Binder design against a Sphingomonas endonuclease domain-containing protein

Target, endonuclease domain-containing protein from Sphingomonas (possibly one domain of it): MRRAMTEPENRLWLALRGRRLNGVKFARQVVVGPYIVDFCARTPRLAIEVDGDTHTDQSRDDRRTSALARMGYRVIRFANSDIMTNIDGVLHDIGVALAATPHPTLSPPGRGLSDDRP
Starting binder, a 64-residue minibinder: RAPLVQSRRYRDGREREILAGLLDLADAARVARIFARAMDLRPGEYIFVRRLDEDEELVRVPPR

In silico complex, binder last:
């Protein structure tokens, strides 16, 4: 399925492209199983979904989320209005999700997710 | 074991998922607290943690 980016999607893409956020490579309109994901990092596996403000079907979201999770993706979602009115907050939240998601290139060394120096 | 979801609860009762896919409740709660600090939550809104496909709010984090 091919569609033009909406204005919120374009604004977010301009902030993500070129490894601009934490050096992570994002791609847009990525096929993952039966789904096309708005933005996707594979390292770490994070799917970003941009939804209209009227998107409220939680049972439908859970099925999609479950399928993506089985393929190793965590899913973070934003409303169009979040992006248009608070892009800095959106980028902050993506950064939090990236840090919480296992990063394949950083996981094998002893300092990866197991660096639990209390 | 079902993945955890961090969601925003609006005053009208609606839910919007923020991050899903974490498996450890303590991690999910820590992330929910970070989201609550960073997001511009309106009065009466909060961040919560639930398991995927379940309604029980395991953790609730109010606005700052």
């Amino acid at each position: 399925m091919r569609r033009a980016m909406t204005e919120p999607e374009n604004r977010l893409w301009l902030a993500l492209r070129g490894r601009r956020l934490n050096g992570v490579k994002f791609a847009r309109q990525v096929v993952v199983g039966p789904y096309i994901v708005d933005f996707c990092a594979r390292t770490p596996r994070l799917a970003i979904e941009v939804d209209g403000d009227t998107h409220t079907d939680q049972s439908r979201d859970d099925r999609r989320t479950s399928a993506l999770a089985r393929m190793g993706y965590r899913v973070i979602r934003f409303a169009n209005s979040d992006i248009m009115t608070n892009i800095d907050g959106v980028l902050h939240d993506i950064g939090v999700a990236l840090a919480a998601t296992p990063h394949p290139t950083l996981s094998p060394p002893g300092r990866g997710l197991s660096d639990d120096r209390p | 074991r079902a993945p955890l979801v961090q969601s925003r609860r609006y005053r009208d009762g609606r839910e919007r998922e923020i991050l899903a896919g974490l498996l450890d409740l303590a991690d999910a709660a820590r992330v929910a607290r970070i989201f609550a600090r960073a997001m511009d939550l309106r009065p009466g809104e909060y961040i919560f943690v639930r398991r995927l496909d379940e309604d029980e709010e395991l953790v609730r984090v109010p606005p700052r």

The site on the target combined a helix carrying D62, T65, S66 and A69, a strand running from R74 to A79, and a second helical stretch with H92, D93, V96 and A97. Loops around Q58 to D61 and A100 to H103 framed it. The surface was mixed: greasy patches at V75, I76, V96 and A97 sat close to positive charges at R60, R74 and R77 and negative ones at D61, D62 and D93.

The starting binder met this surface mainly with its second strand, its first helix and a loop. On the strand, L19 and L22 lay against the target's R74, A20 shared a backbone-to-backbone hydrogen bond with V75, and E17 formed a salt bridge with R77 while sitting near the like charge of D62. From the helix, F35 rested on V96 and V31 on A100. In the loops, L52 covered D62, T65 and S66, P3 met A69, and D53 sat near D62, another pairing of like charges.

Everything below, structures and effects on binding alike, was computed; nothing was measured. Each step was built on the parent, the best design so far, and a substitution was carried forward only if the new design was predicted to be better than that parent.

1. I18W replaced a branched aliphatic residue on the binder's second strand with a large aromatic one. The substitution was predicted to be deleterious, and the parent stayed as it was. I18 had made only light contact with the target's V75, I76 and R77. W18 gained a backbone-to-backbone hydrogen bond with R77 and lay against F78 and D93, while the binder's D27 picked up a salt bridge with R74. The new contacts looked richer than the old, so they do not explain the predicted loss.

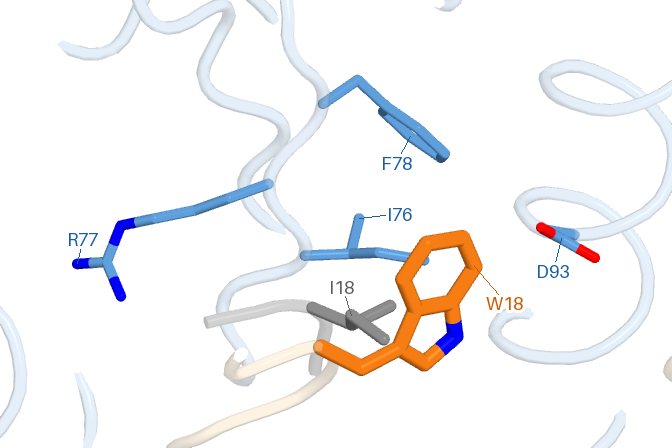
I18W, with the old side chain in gray, the new one in orange and the target's I76, R77, F78 and D93 in blue. Dashes in these pictures mark polar contacts in a single prediction; the description keeps to bonds found in a majority of the models.

2. L23R put a long, positively charged side chain in a binder loop where a greasy one had been. Predicted affinity rose, and the design with R23 became the parent. L23 had no lasting contact with the target, so no packing was given up. R23 reached the target's A69 and R70, but only lightly. Since R70 is also positive, charge attraction to it cannot be the reason, and the contacts leave the gain unexplained.

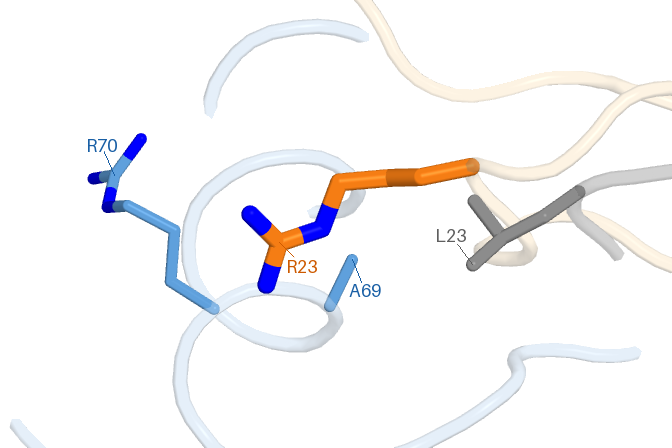
L23R beside the target's A69 and R70.

3. L52I exchanged one aliphatic side chain for another of the same size in the loop that covers the target's first site helix. It was predicted to be neutral, and the parent kept L52. Both side chains lay against D62 and T65. Leucine and isoleucine differ in where they branch, not in greasiness, which probably explains why so little changed.

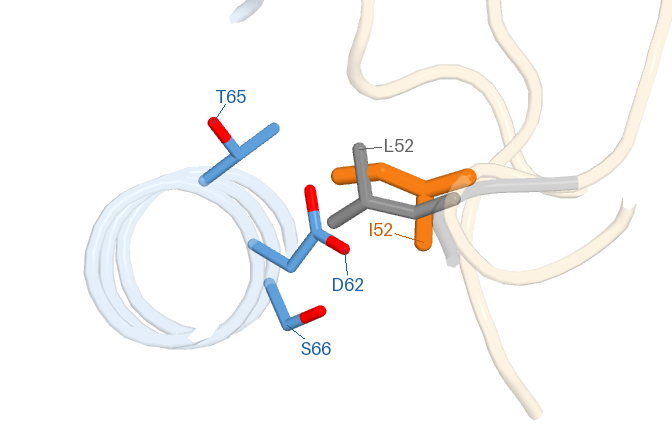
L52I at the target's D62, T65 and S66.

4. L19A cut a strand residue of the binder back to a single methyl group. The result was a much poorer predicted binder, and the substitution was dropped. L19 had rested against the target's R74, covering the greasy part of that long side chain. With A19 the model no longer settled on a reliable placement of the binder, so there were no new contacts to compare. The likely reason is lost hydrophobic bulk.

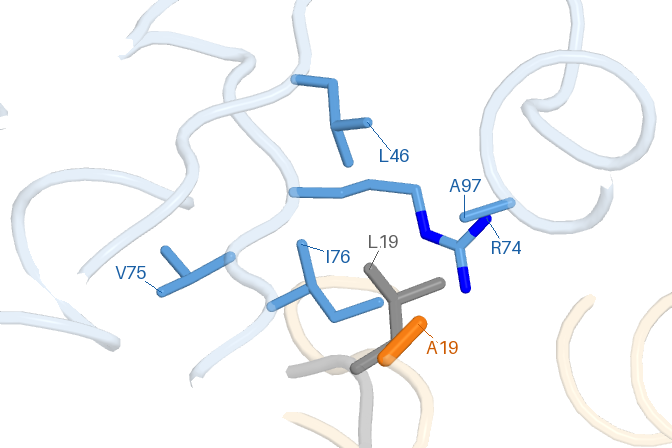
L19A near the target's L46, R74, V75, I76 and A97.

5. A20D placed an acid on the binder's second strand, at the residue whose backbone paired with the target's V75. Predicted affinity fell steeply, and A20 was retained. In the parent, alanine's small side chain accompanied that backbone hydrogen bond. No dependable placement was found for the D20 design, so the fate of the bond is unknown. A larger, charged group was probably poorly suited to a position this close to the target's strand.

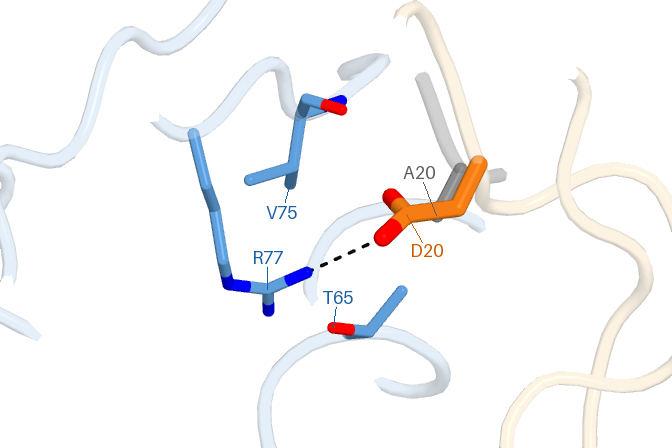
A20D near the target's T65, V75 and R77.

6. F35E swapped an aromatic residue on the binder's first helix for an acid. It was predicted to be deleterious, so the parent kept F35. The phenylalanine had covered the target's V96 and A97, whereas E35 made only slight contact with D93, itself an acid. The whole binder also shifted: E17 gained a hydrogen bond to T65 and a salt bridge with R77, I18 gained a backbone pairing with R77, and P3, L19 and V31 lost their packing on S66, R74 and A100. Losing a large greasy side chain from a greasy patch is the likeliest cause.

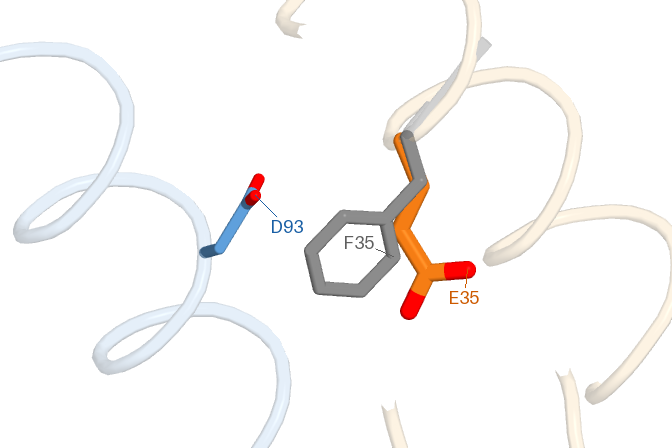
F35E near the target's D93, with the old binder laid onto the new pose.

7. E15T replaced an acid with a smaller, uncharged polar residue near the start of the binder's second strand. The change was predicted to be neutral, and E15 remained in the parent. Neither side chain had a lasting contact with the target. That fits the lack of effect: at this stage, the charge at position 15 seemed to have no partner to lose.

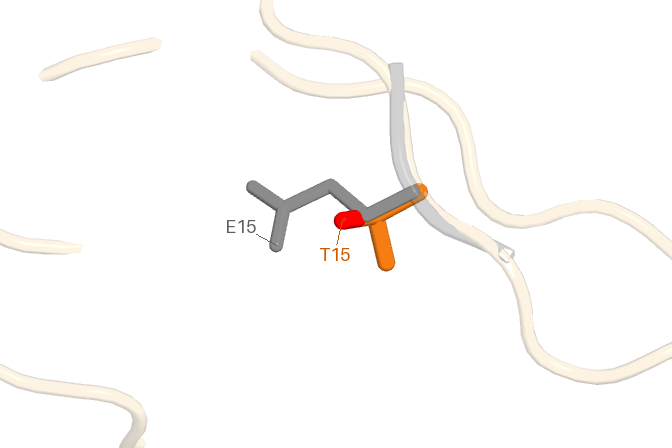
E15T, with no target residue close enough to be drawn.

8. R50V removed a positive charge from the binder's third strand and left a short, greasy side chain. This was a far poorer predicted binder, and R50 was kept. In the parent, R50 had no steady contact with the target, yet the V50 design could not be placed with confidence. The contacts therefore offer no explanation for so large a loss.

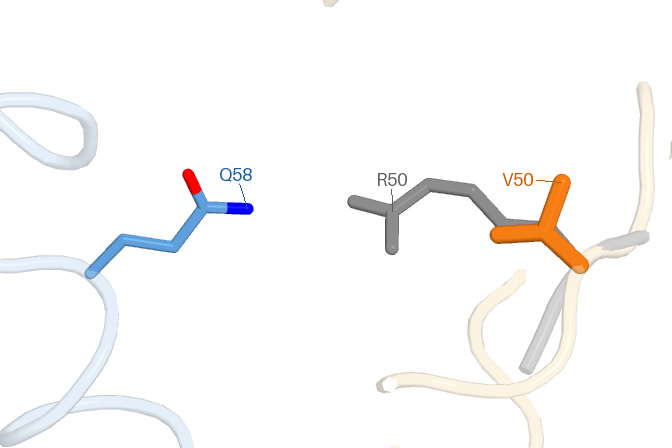
R50V near the target's Q58, with the variant laid onto the parent's pose.

9. A38S and L52I were made together, the first on the binder's first helix, the second in the loop already tested. The pair was predicted to be beneficial, and both substitutions entered the parent. A38 had touched V96 of the target; S38 instead formed a hydrogen bond to D93. I52 lay against T65 and S66, where L52 had met D62 and T65. The binder shifted as well. R16 gained a salt bridge with the target's D51 and packing on A79, and E17 a hydrogen bond to T65, while P3, L19 and V31 gave up contacts with S66, R74 and A100. L52I alone had been neutral on this same parent, so the gain probably needed A38S, but A38S was not tested by itself.

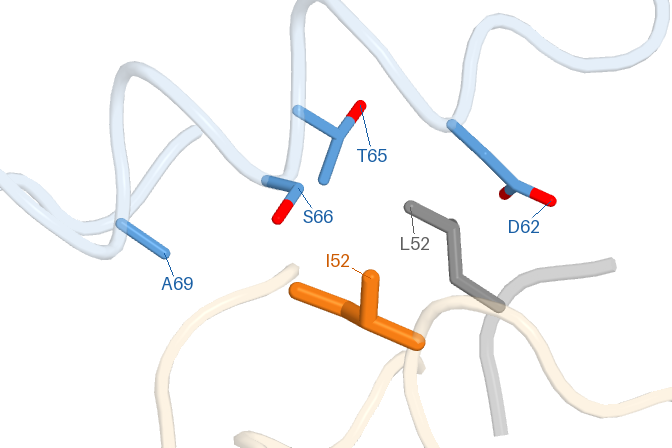
L52I, from the step that also carried A38S, near the target's D62, T65, S66 and A69.

10. A20K put a long, positively charged side chain at the strand position where an acid had been tried. Predicted affinity dropped sharply, and alanine stayed. K20 kept the backbone pairing with the target's V75 and reached T65, but it also sat near the like charge of R77. The binder moved: R16 traded its salt bridge with D51 for one with D93 and left A79, P3 regained S66, and L19 regained R74. Since lysine and aspartate carry opposite charges and both did badly, the shared problem may be a larger, charged side chain in place of a small neutral one.

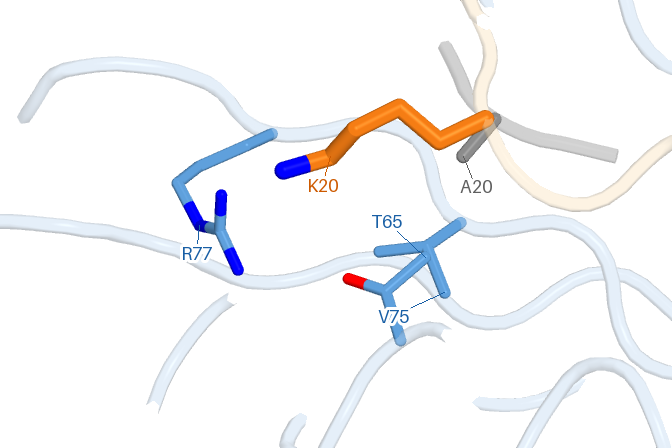
A20K near the target's T65, V75 and R77.

11. I34V trimmed one carbon from an aliphatic residue on the binder's first helix. Predicted binding was essentially unchanged, and the parent kept I34. Both side chains rested on the target's V96. Valine is slightly smaller but just as greasy, which probably accounts for the neutral result.

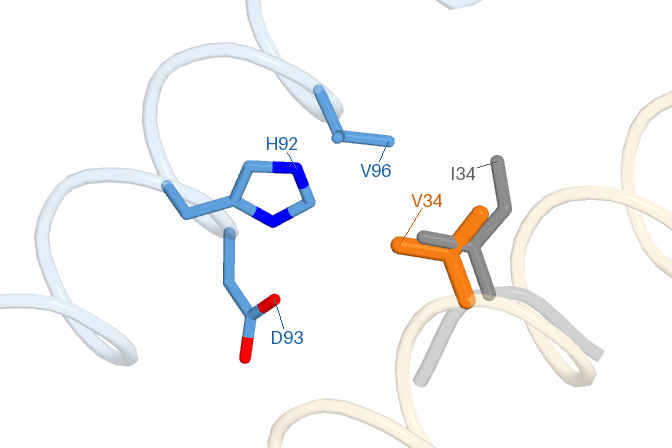
I34V near the target's H92, D93 and V96.

12. R14K exchanged one positively charged residue for another on the binder's second strand. It, too, was predicted to be neutral, and R14 stayed. The arginine had brushed the target's Q58; the lysine had no steady contact. Elsewhere, E17 gained a backbone-to-backbone hydrogen bond with S59 and, through its side chain, another to the backbone of D61. These gains brought no predicted benefit. Position 14 kept its charge and had little contact to lose, which suits a neutral outcome.

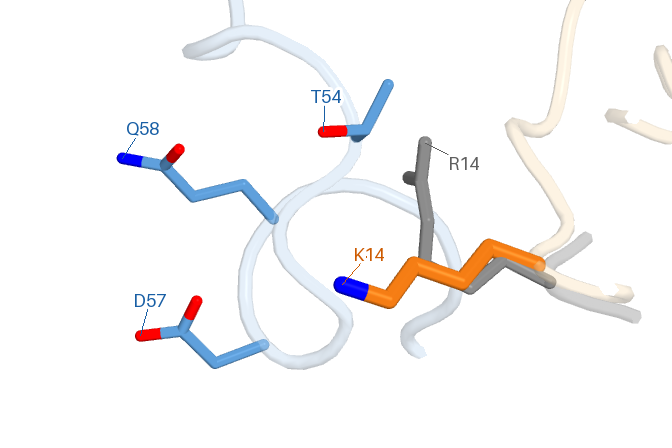
R14K near the target's T54, D57 and Q58.

13. P3V replaced a proline in the binder's N-terminal loop with a branched aliphatic residue. The new design was a better predicted binder and became the parent. P3 had only grazed A69 on the target, while V3 packed against it properly. The backbone of the binder's D53 also gained a hydrogen bond to D62. Firmer contact between two small greasy side chains is a plausible source of the gain.

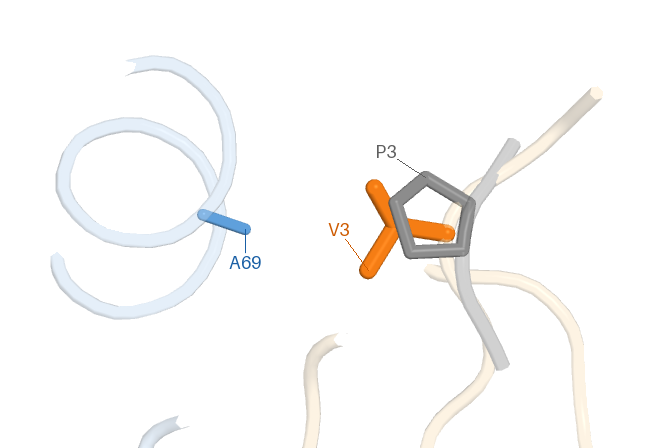
P3V at the target's A69.

14. E15D shortened an acid by one carbon while keeping its charge. The substitution was predicted to be strongly deleterious, and E15 was retained. E15 had by now come lightly into contact with the target's Q58, S59 and R60; D15 held none of them. The binder shifted, so that V3 lost A69, E17 lost its hydrogen bond to T65 and I34 came away from V96. R1 moved onto A69, R16 formed a salt bridge with D93, and L19 packed on R74. Threonine had been neutral here on an earlier parent, so loss of charge is not the issue, and the contacts do not show why aspartate did so badly.

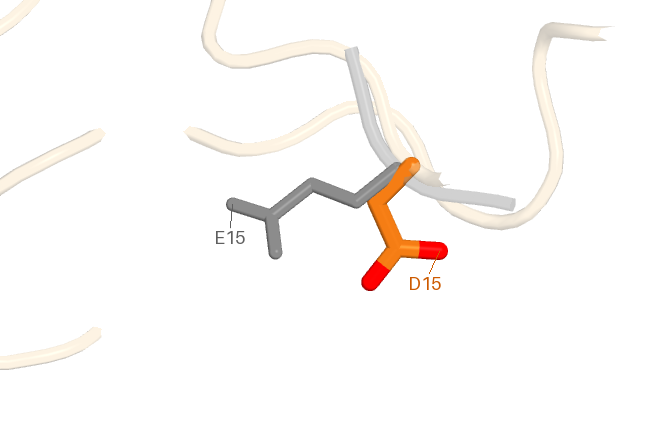
E15D, with the old binder laid onto the new pose and no target residue close enough to be drawn.

15. R16E and R50G were introduced together, one on the second strand and one on the third. Predicted affinity fell heavily, and neither was kept. R16 had lain against the target's F78. R50 now formed a salt bridge with D62 and also lay along R60, despite the like charge there. The double variant had no trustworthy placement. Both substitutions removed a positive charge from an interface with several acids nearby, which may have hurt, but the step cannot divide the loss between them.

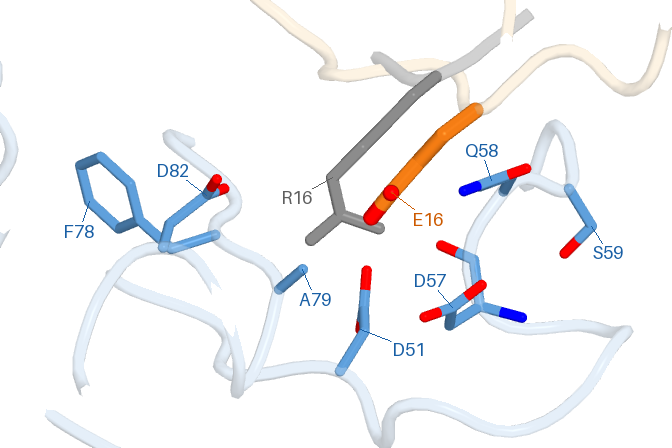
R16E, from the step that also carried R50G, near the target's D51, D57, Q58, S59, F78, A79 and D82, with the variant laid onto the parent's pose.

16. R50W tried a large aromatic side chain at the same third-strand position. It was predicted to be far worse than the parent, which kept its arginine. Tryptophan has bulk to offer the target's R60 but no positive charge for D62. The model again failed to settle on a reliable pose. Loss of the salt bridge is the likely reason.

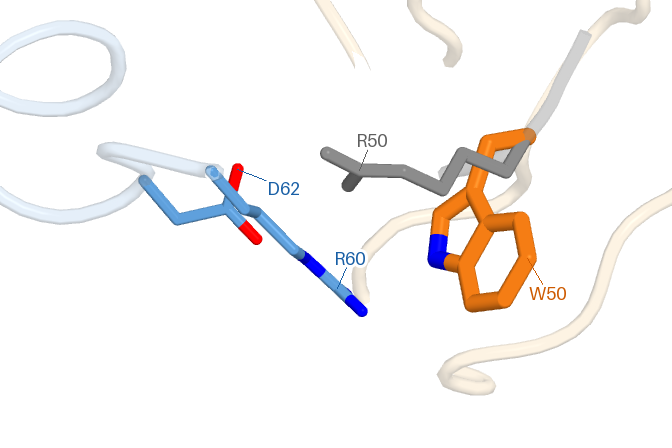
R50W near the target's R60 and D62, with the variant laid onto the parent's pose.

17. R50Q kept a polar side chain at position 50 but took away its charge. This substitution was also strongly deleterious by prediction, and R50 remained. Glutamine can form hydrogen bonds, yet it cannot replace the salt bridge that arginine made with the target's D62. No dependable pose emerged. The result suggests that polarity without positive charge was not enough.

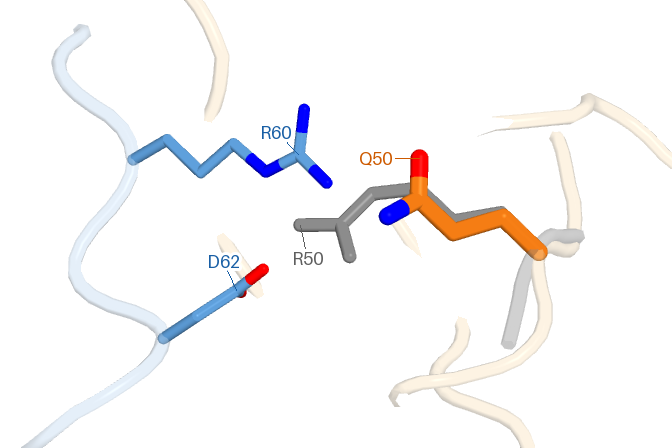
R50Q near the target's R60 and D62, with the variant laid onto the parent's pose.

18. D27L and F35V were combined on the binder's first helix. Together they made a much poorer predicted binder, and the parent was left unchanged. D27 had lain against the target's P102, and F35 against D93 and V96. The variant could not be placed reliably. Valine is smaller than phenylalanine and lacks its ring, so reduced cover over V96 may have contributed, but the share due to D27L is unknown.

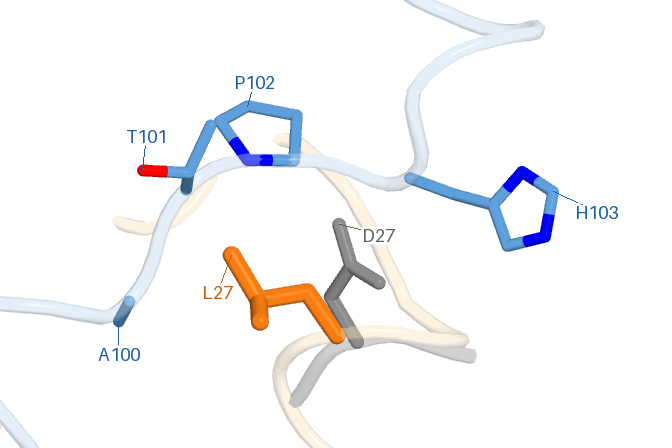
D27L, from the step that also carried F35V, near the target's A100, T101, P102 and H103, with the variant laid onto the parent's pose.

The best design overall was the parent from step 13, which carried P3V, L23R, A38S and L52I. It was predicted to bind far better than the starting binder, with a confidently modelled interface.

Final binder: RAVLVQSRRYRDGREREILAGLRDLADAARVARIFARSMDLRPGEYIFVRRIDEDEELVRVPPR

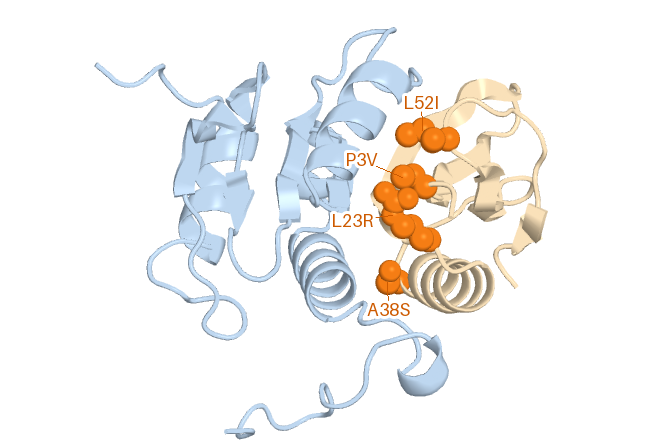
The whole final complex, with the target in pale blue, the binder in pale orange and the side chains that differ from the start as orange spheres.

What this target wants from a binder

The predictions favor a binder whose second strand runs along the target's strand. Position 20 there should be small and neutral, since both an acid and a lysine did badly while alanine paired its backbone with V75. Position 19 calls for a large aliphatic residue; in the final design L19 covered I76 and A97. Isoleucine was preferred to tryptophan at position 18, for reasons the contacts do not show. E17, never varied, combined a salt bridge with R77 and hydrogen bonds to T65 and the backbone of D61, and is worth keeping.

Opposite V96, the first helix should stay greasy. Isoleucine and valine were equivalent at position 34, but position 35 appears to need its phenylalanine: glutamate was worse, and valine failed in company with D27L. Serine at 38, with its hydrogen bond to D93, looks promising, though it was tested only alongside L52I.

Position 50 gave the most consistent lesson. Valine, tryptophan and glutamine each caused a large predicted loss, as did glycine together with R16E. Arginine is therefore favored, probably for its charge near D62, although that salt bridge was not present in every parent. Whether lysine would serve was not tested.

In the loops, valine at position 3 suits A69, and leucine or isoleucine at 52 can cover the helix around T65. Arginine at 23 was favored without a clear reason. Position 14 accepted either arginine or lysine. Position 15 is less settled, because threonine was neutral on an early parent and aspartate strongly deleterious on a later one.

The predictions warn most clearly against charge at position 20, lost bulk at 19 and a missing arginine at 50. They also show that extra contacts alone do not guarantee a better predicted binder.